# Exploring a minibinder, variant by variant

The target is a pyruvate/ketoisovalerate oxidoreductase catalytic domain-containing protein from unclassified Candidatus Aminicenantes.

Target sequence: MKETLEIRWHGRAGQGVVTAAVTLADVLSSEKGKHVQAFPEFGAEKRGAPILAFNRISQKPIRSHSQVYYPDIVVVTDPSLLGLVDISEGAKDDAIFLMNTTFDVPLVRERLNLGKRKIYALDAYSIARHELGRAIPNVPMVAALVKILSLMDLDKFRENIKVSLAKKLRPEVVEMNLRTIDRAFNEVKEG

Starting binder: MSEVLKEIKEYIEKLKKKYPDLKINSEEDLKNLLIFIYYKNGSKYVYLKNLKTGKEYEAYIGKKQ

Predicted starting complex, target first:
Amino acid sequence: MKETLEIRWHGRAGQGVVTAAVTLADVLSSEKGKHVQAFPEFGAEKRGAPILAFNRISQKPIRSHSQVYYPDIVVVTDPSLLGLVDISEGAKDDAIFLMNTTFDVPLVRERLNLGKRKIYALDAYSIARHELGRAIPNVPMVAALVKILSLMDLDKFRENIKVSLAKKLRPEVVEMNLRTIDRAFNEVKEG
Amino acid sequence: MSEVLKEIKEYIEKLKKKYPDLKINSEEDLKNLLIFIYYKNGSKYVYLKNLKTGKEYEAYIGKKQ
Repeated sequence: MKETLEIRWHGRAGQGVVTAAVTLADVLSSEKGKHVQAFPEFGAEKRGAPILAFNRISQKPIRSHSQVYYPDIVVVTDPSLLGLVDISEGAKDDAIFLMNTTFDVPLVRERLNLGKRKIYALDAYSIARHELGRAIPNVPMVAALVKILSLMDLDKFRENIKVSLAKKLRPEVVEMNLRTIDRAFNEVKEG
Repeated sequence: MSEVLKEIKEYIEKLKKKYPDLKINSEEDLKNLLIFIYYKNGSKYVYLKNLKTGKEYEAYIGKKQ
């Protein structure tokens, strides 16, 4: 069993990719015994450019401040990146991929040479557009990740997100995000 | 301004307030930094290491919510 899970996020600048990693860490930090980090990779990128963010999650204190070179989990928040960057770079043989895409997963698997690794997908843009009024994928991708890794129950995740968001957002917007979470939990599928 | 910098601006400002000699004036400065947001005993912190100088910085952000 891995003591520390390492997650690499591939996204585009302006889509809240770093915020997604921080949100995951915020939510998980409320769980007893969990130690979490969130951090970006800097590249001085303008809006739309490919960017990276990362998490480490452990049941033990995390002393490392190094980059994530060999991710256990790869999250792709924008489907255009699937043909643009090497999302499999350094990924472990048993790495899990989570993708915001409506593309045919068997085709993606073949073209990117992902082998027998698990691939999960959802249309995070559609969920966000409908529930949030903005096609920003960060919340549905965080929710999908929590689901596929079984990091916490939906009810507990909803509660933690509600507490986290209520500090900065109006109740109506908090409810929009809770619906987004519900849909992501129900709609993410192994492809 | 870098979109990544916008997402972490609050953490950078906390560090600059605690360490007045910390200079992060341009996007070029960012390329030599490692920045980690982490939690310890229910509190949120930001850690920064300058890869050119080896200097390390840490600031308290607030309670976990």

Every structure and binding effect here is computed; none is measured.

## 1. Binder positions 16 and 47

Do Lys16→Gln and Tyr47→Trp make a gain-of-binding variant?

Prediction: Yes, it gains binding and becomes the working design. Position 16 has no steady target contact either way. Trp47, like tyrosine, packs against target His65, and binder Ile35 newly reaches target Pro40. The broader ring may cover the histidine better, though neither mutation is tested alone.

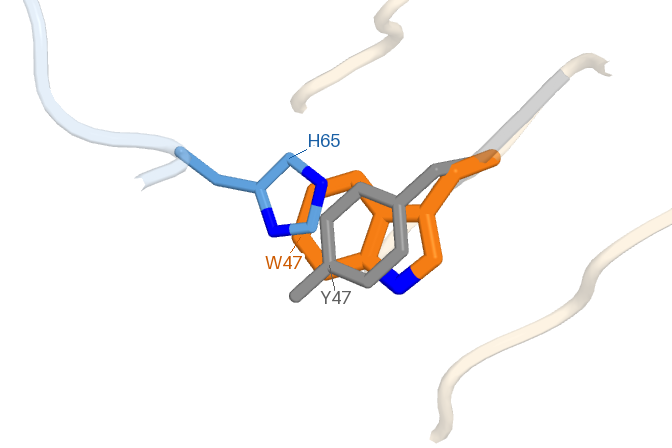
Tyr47→Trp beside target His65, with the old side chain gray, the new one orange and target residues blue. Each close-up shows one of several predicted models, with close polar atoms joined by dashes; some don't hold up in repeat predictions, and the text doesn't count them.

## 2. Binder positions 4 and 8

Do Val4→Leu and Ile8→Tyr leave affinity intact?

Prediction: No, affinity drops sharply, and no reliable complex emerges. In the first helix, Val4 nestles against target Val18, Pro40, Phe42 and Ile51, while Ile8 also meets Phe42. Enlarging both may overcrowd this hydrophobic patch.

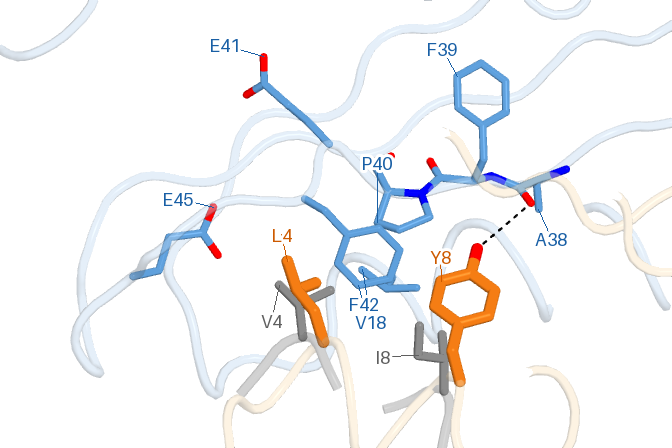
Val4→Leu and Ile8→Tyr near target Val18, Pro40 and Phe42.

## 3. Binder positions 7 and 36

Would ordering Glu7→Gln with Phe36→Ser give us a better binder?

Prediction: No, a much worse one. Gln7 keeps hydrogen bonds to target Val18 and Thr19 but loses the one to Val17's backbone. Ser36 hydrogen-bonds to target His65 but gives up the ring's packing on Gln37 and Phe39. Either the missing charge or the missing ring could be responsible.

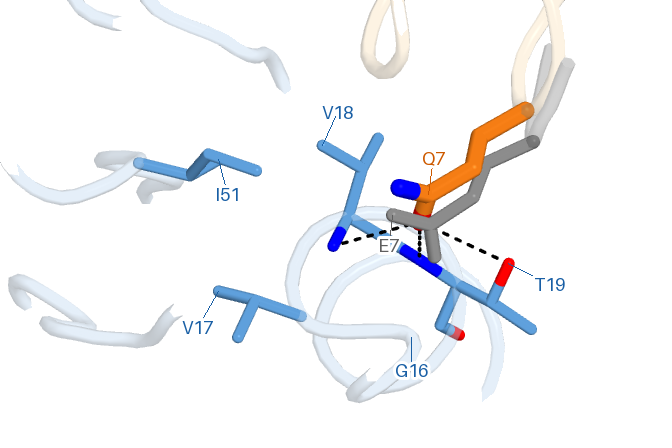
Glu7→Gln beside target Gly16, Val17, Val18 and Thr19.

## 4. Binder position 3

Should Glu3→Tyr count as a gain-of-binding mutation?

Prediction: No, binding is about neutral, so Glu3 stays. Tyrosine trades the salt bridge with target Arg47 for a hydrogen bond, loses a backbone bond to Glu45 and adds packing on Lys46. A negative charge seems dispensable here.

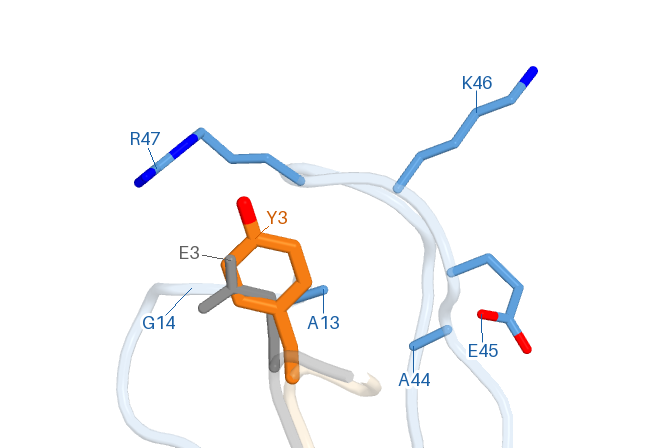
Glu3→Tyr near target Ala13, Gly14, Lys46 and Arg47.

## 5. Binder position 39

Does Tyr39→Arg preserve affinity?

Prediction: No, affinity collapses, leaving no trustworthy bound structure. Tyr39, on the first strand, rests against target Ala25, Asp26 and Ser29 and hydrogen-bonds to Asp26. Although arginine could pair with aspartate, its flexible, charged side chain probably suits this packing site poorly.

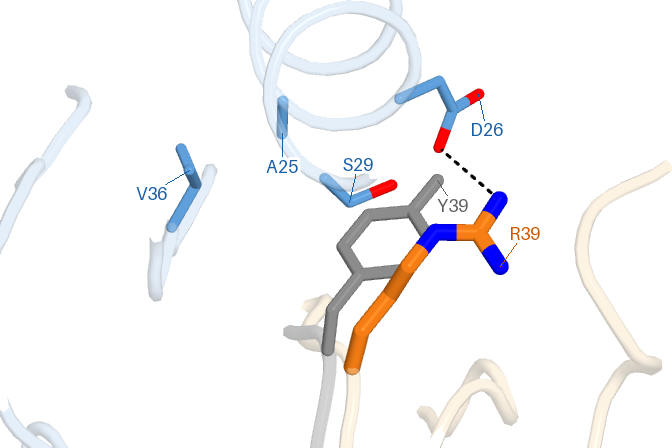
Tyr39→Arg near target Ala25, Asp26, Ser29 and Val36.

## 6. Binder position 39 again

Would ordering Tyr39→Ile improve on our binder?

Prediction: No, it is roughly equivalent, and Tyr39 stays. Isoleucine loses contact with target Asp26 but packs on Ala25, Ser29 and Val36, keeping the backbone bond to Val36. Hydrophobic filling apparently matters more than tyrosine's hydroxyl.

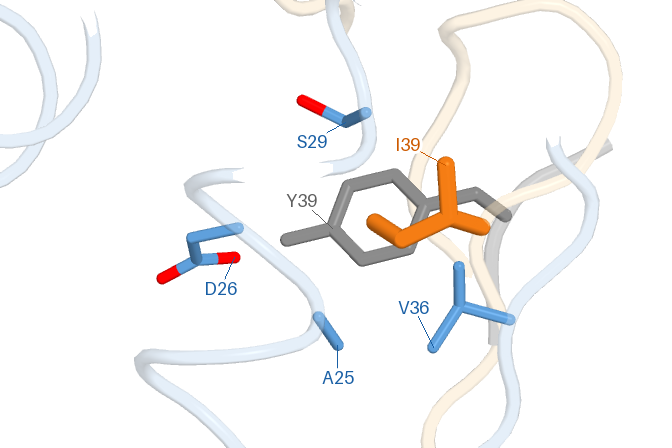
Tyr39→Ile beside target Ala25, Asp26, Ser29 and Val36.

## 7. Binder positions 3 and 5

Is Glu3→Lys with Leu5→Ala a gain-of-binding variant?

Prediction: No, it loses heavily. Lys3 retains only target Ala13, losing the salt bridge to Arg47, which may now repel it. Ala5 hardly reaches target Phe42, where leucine packs. Both changes plausibly loosen the first helix's hold.

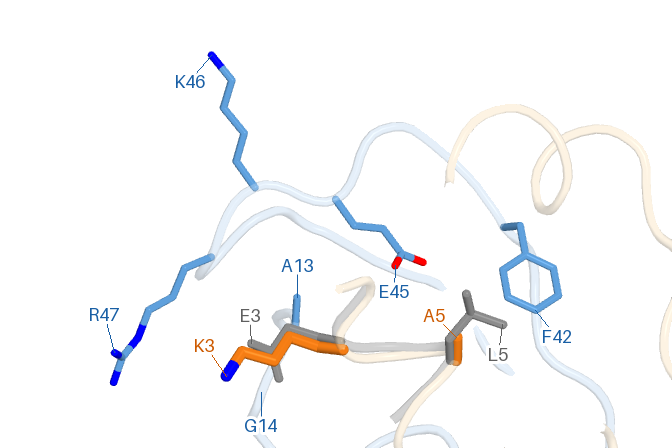
Glu3→Lys and Leu5→Ala near target Ala13, Phe42 and Arg47.

## 8. Binder positions 27, 36, 38 and 64

Does affinity survive Glu27→Asp, Phe36→Pro, Tyr38→Lys and Lys64→Leu?

Prediction: No, it drops. Asp27 loses packing on target Glu45, and Pro36 keeps only Phe39 of its three target partners. Lys38 exchanges target Gln37 for a hydrogen bond to His65, while Leu64 makes only glancing contacts. Proline may also distort the strand, but blame cannot be assigned.

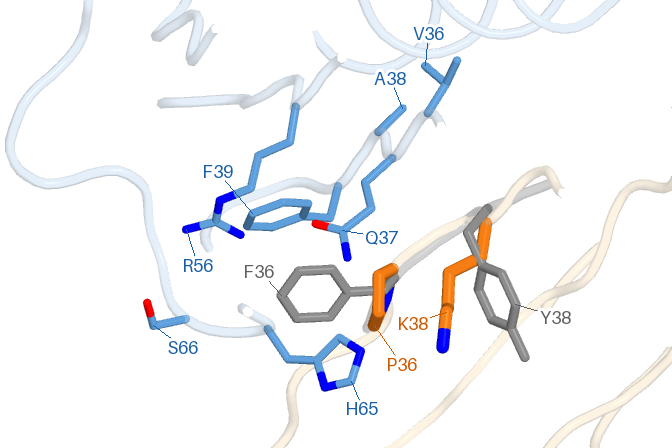
Phe36→Pro and Tyr38→Lys near target Gln37, Phe39 and His65.

## 9. Binder positions 10 and 65

Would ordering Glu10→Phe with Gln65→Met buy us a better binder?

Prediction: No, a comparable one, so neither is kept. Phe10 forfeits the salt bridge to target Lys168, while the terminal Met65 settles against target Val163. The effects may cancel, or both may be small.

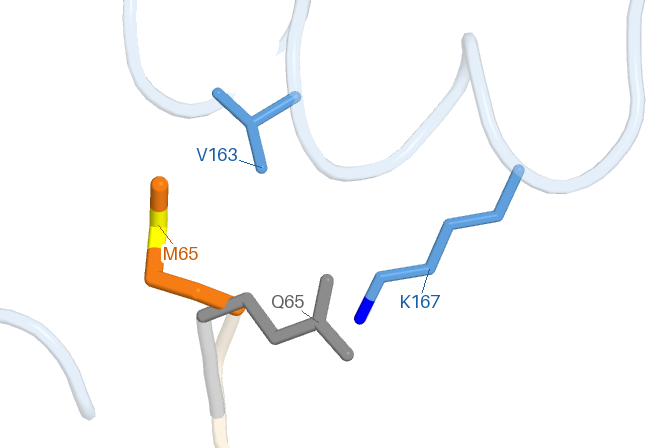
Gln65→Met near target Val163 and Lys167.

## 10. Binder position 10

Does Glu10→Lys qualify as a gain-of-binding mutation?

Prediction: No, it loses binding. The salt bridge to target Lys168 gives way to two neighboring positive charges. Since the Phe10 variant tolerates losing that bridge, repulsion is the likelier cause.

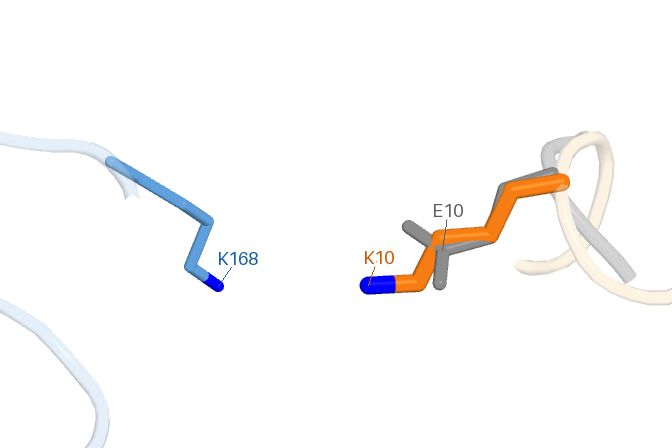
Glu10→Lys near target Lys168.

## 11. Binder positions 8 and 64

Do Ile8→Leu and Lys64→Ile leave affinity unchanged?

Prediction: No, affinity actually increases, and both enter the working design. Position 8 shifts from target Phe42 to Val18 and Pro40. Ile64 packs against target Ser29 and Ser30, which lysine only brushes. A closer nonpolar fit at either site could explain the gain.

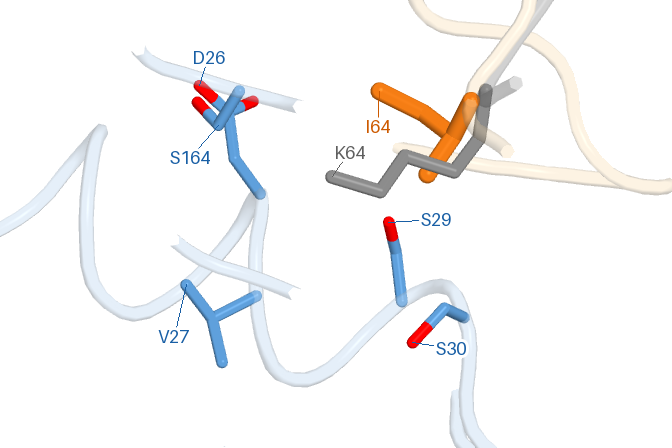
Lys64→Ile near target Asp26, Ser29 and Ser30.

## 12. Binder positions 44 and 63

Would ordering Lys44→Leu with Lys63→Trp give us a better binder?

Prediction: No, a far worse one, with no dependable binding arrangement. Leucine cannot replace Lys44's salt bridge to target Asp26. Position 63 contacts target Lys167 through its backbone, a bond that bulky tryptophan might disturb.

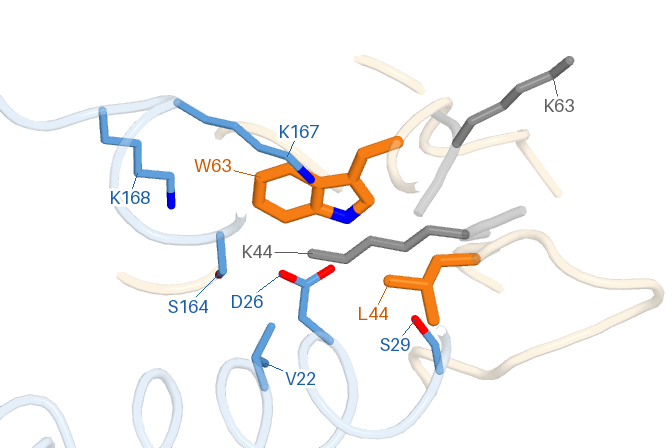
Lys44→Leu and Lys63→Trp near target Asp26 and Lys167.

## 13. Binder position 40

Should Lys40→Thr be considered a gain-of-binding mutation?

Prediction: Yes, it gains binding and joins the working design. Lysine has no lasting target contact, whereas threonine hydrogen-bonds to target His35. Its branched shape also suits a strand, which may help position that bond.

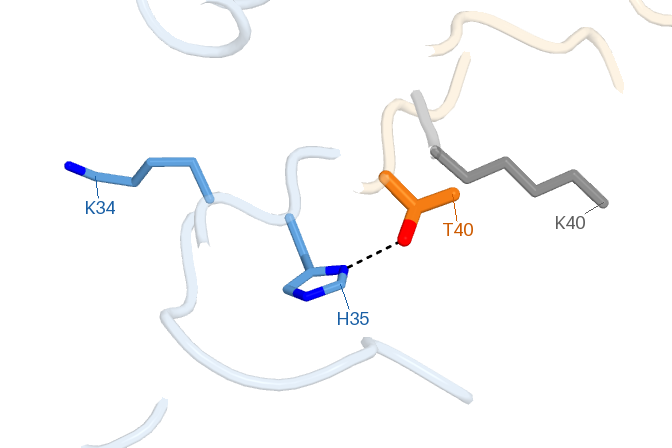
Lys40→Thr beside target Lys34 and His35.

## 14. Binder positions 3, 30, 37 and 44

Do Glu3→His, Leu30→Met, Ile37→Ala and Lys44→Glu keep affinity intact?

Prediction: No, it falls steeply. His3 loses the salt bridge to target Arg47, Met30 merely grazes target Phe42, and Ala37 keeps its backbone bond to target Ala38 without the packing. Glu44 cannot pair with target Asp26. This second large loss without Lys44 suggests, without proving, that its salt bridge matters.

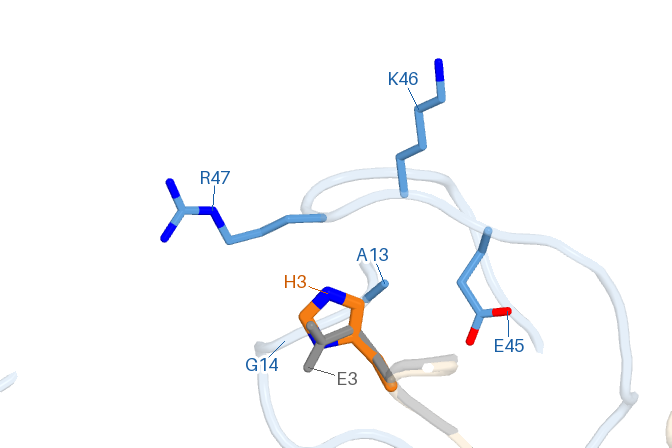
Glu3→His near target Ala13, Gly14 and Arg47.

## 15. Binder positions 3, 4, 25 and 34

Would ordering Glu3→Tyr, Val4→Ile, Asn25→Lys and Leu34→Lys improve our binder?

Prediction: Yes, it is better and becomes the working design. Tyr3 packs on target Ala13, Gly14 and Arg47 without the salt bridge. Ile4 keeps the hydrophobic patch, exchanging target Ile51 for packing and a backbone hydrogen bond with Glu45. Lys34 bonds to target His65's backbone, while position 25 still makes no steady contact. Tyr3 alone is neutral in variant 4, so the gain probably involves the others.

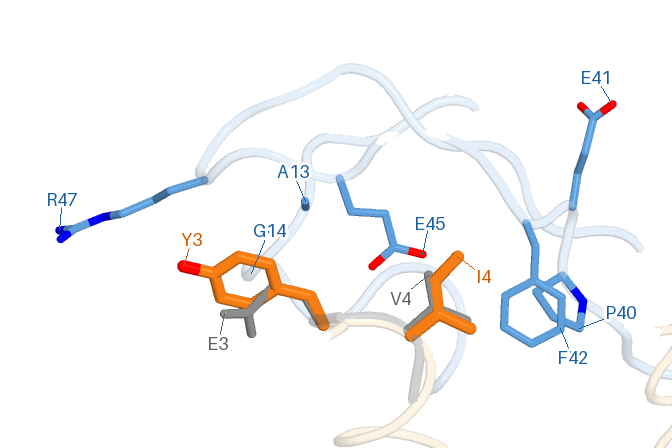
Val4→Ile and Glu3→Tyr near target Pro40, Phe42, Glu45 and Arg47.

## 16. Binder positions 2, 10, 38 and 39

Do Ser2→Gln, Glu10→Asp, Tyr38→Met and Tyr39→Phe make a gain-of-binding variant?

Prediction: No, it loses binding. Gln2 drops the hydrogen bond to target Glu45, and the shorter Asp10 scarcely reaches target Lys168. Met38 finds target His65, while Phe39 packs like tyrosine but cannot hydrogen-bond to target Asp26. Individually tolerable polar losses may be adding up.

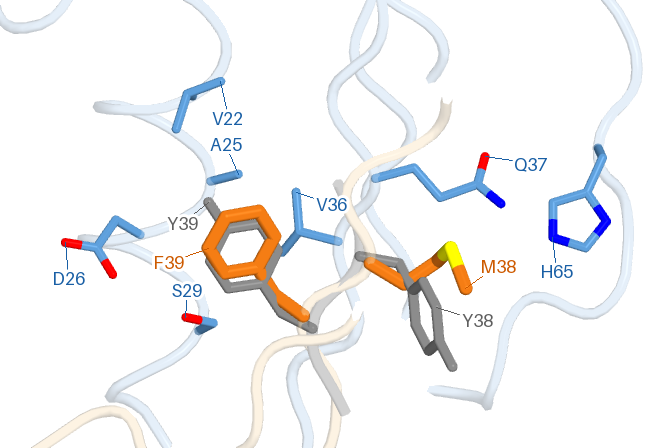
Tyr39→Phe and Tyr38→Met near target Asp26, Val36 and His65.

## 17. Binder positions 37 and 47

Does affinity hold with Ile37→Thr and Trp47→Tyr?

Prediction: No, it drops greatly. Thr37 adds a hydrogen bond to target Ala38's backbone, and Tyr47 adds one to target His65 while still packing there. These contacts do not explain the loss; reduced hydrophobic bulk is one possibility.

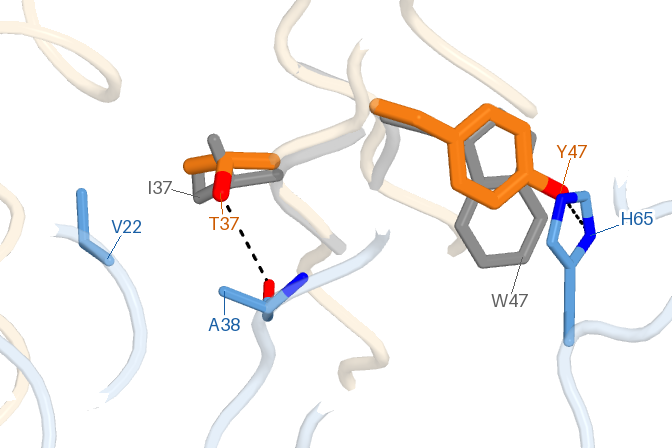
Ile37→Thr and Trp47→Tyr near target Val22, Ala38 and His65.

## 18. Binder positions 11, 33, 36 and 41

Would ordering Tyr11→Pro, Leu33→Met, Phe36→His and Asn41→Gly give us a better binder?

Prediction: No, a much poorer one. His36 hydrogen-bonds to target His65 but loses Gln37. The other three positions have only faint target contacts to begin with. Proline may disrupt the first helix, where Tyr3 loses target Ala13 and Gly14.

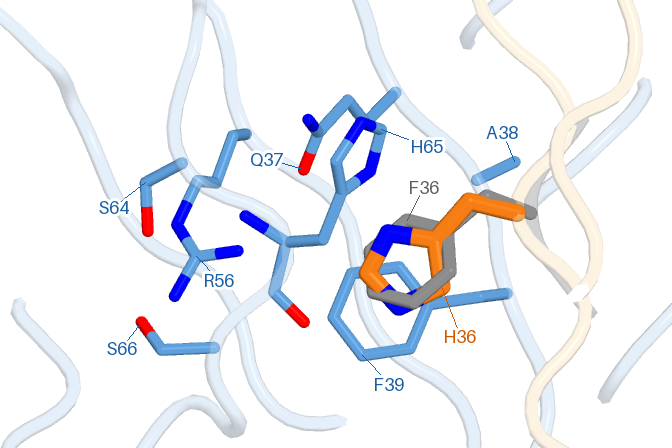
Phe36→His near target Gln37, Phe39 and His65.

## The final design

Variant 15 is the best overall, with far better predicted binding than the start and a confidently modelled interface. It carries Glu3→Tyr, Val4→Ile, Ile8→Leu, Lys16→Gln, Asn25→Lys, Leu34→Lys, Lys40→Thr, Tyr47→Trp and Lys64→Ile.

Final binder: MSYILKELKEYIEKLQKKYPDLKIKSEEDLKNLKIFIYYTNGSKYVWLKNLKTGKEYEAYIGKIQ

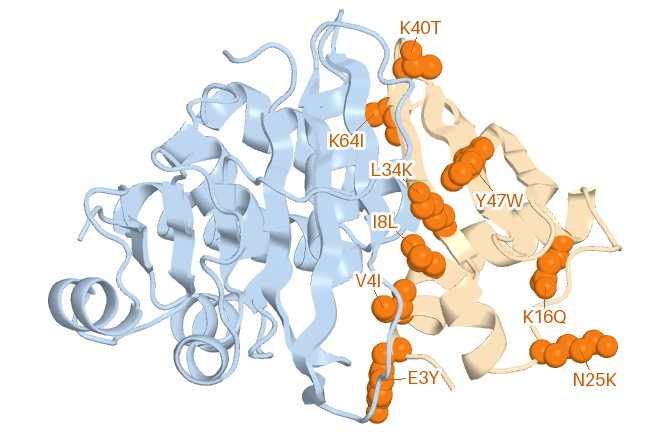
The final complex, with the target pale blue, the binder pale orange and side chains changed from the start as orange spheres.

## What this target wants

The predictions favor aliphatic side chains at binder positions 4, 5, 8, 30 and 35, covering target Val18, Pro40 and Phe42. Along the same helix as the first three, Glu7 bonds to the target backbone at Val18 and Thr19, and position 3 accepts glutamate or tyrosine beside target Arg47.

On the binder's strands, they favor Ile37 pairing with target Ala38, tyrosine or isoleucine at 39, and Phe36 and Trp47 against target His65. Threonine at 40 bonding to target His35 is the only gain traced to a single mutation. Lys34 near target His65, Lys44 opposite target Asp26 and Ile64 against target Ser29 and Ser30 complete the favored set.

They disfavor arginine at 39 and lysine at 10. Combined mutations also caution against lysine at 3, crowding positions 4 and 8, proline in the helix or strand, and trading hydrophobic bulk at 36, 37 or 47 for hydrogen bonds.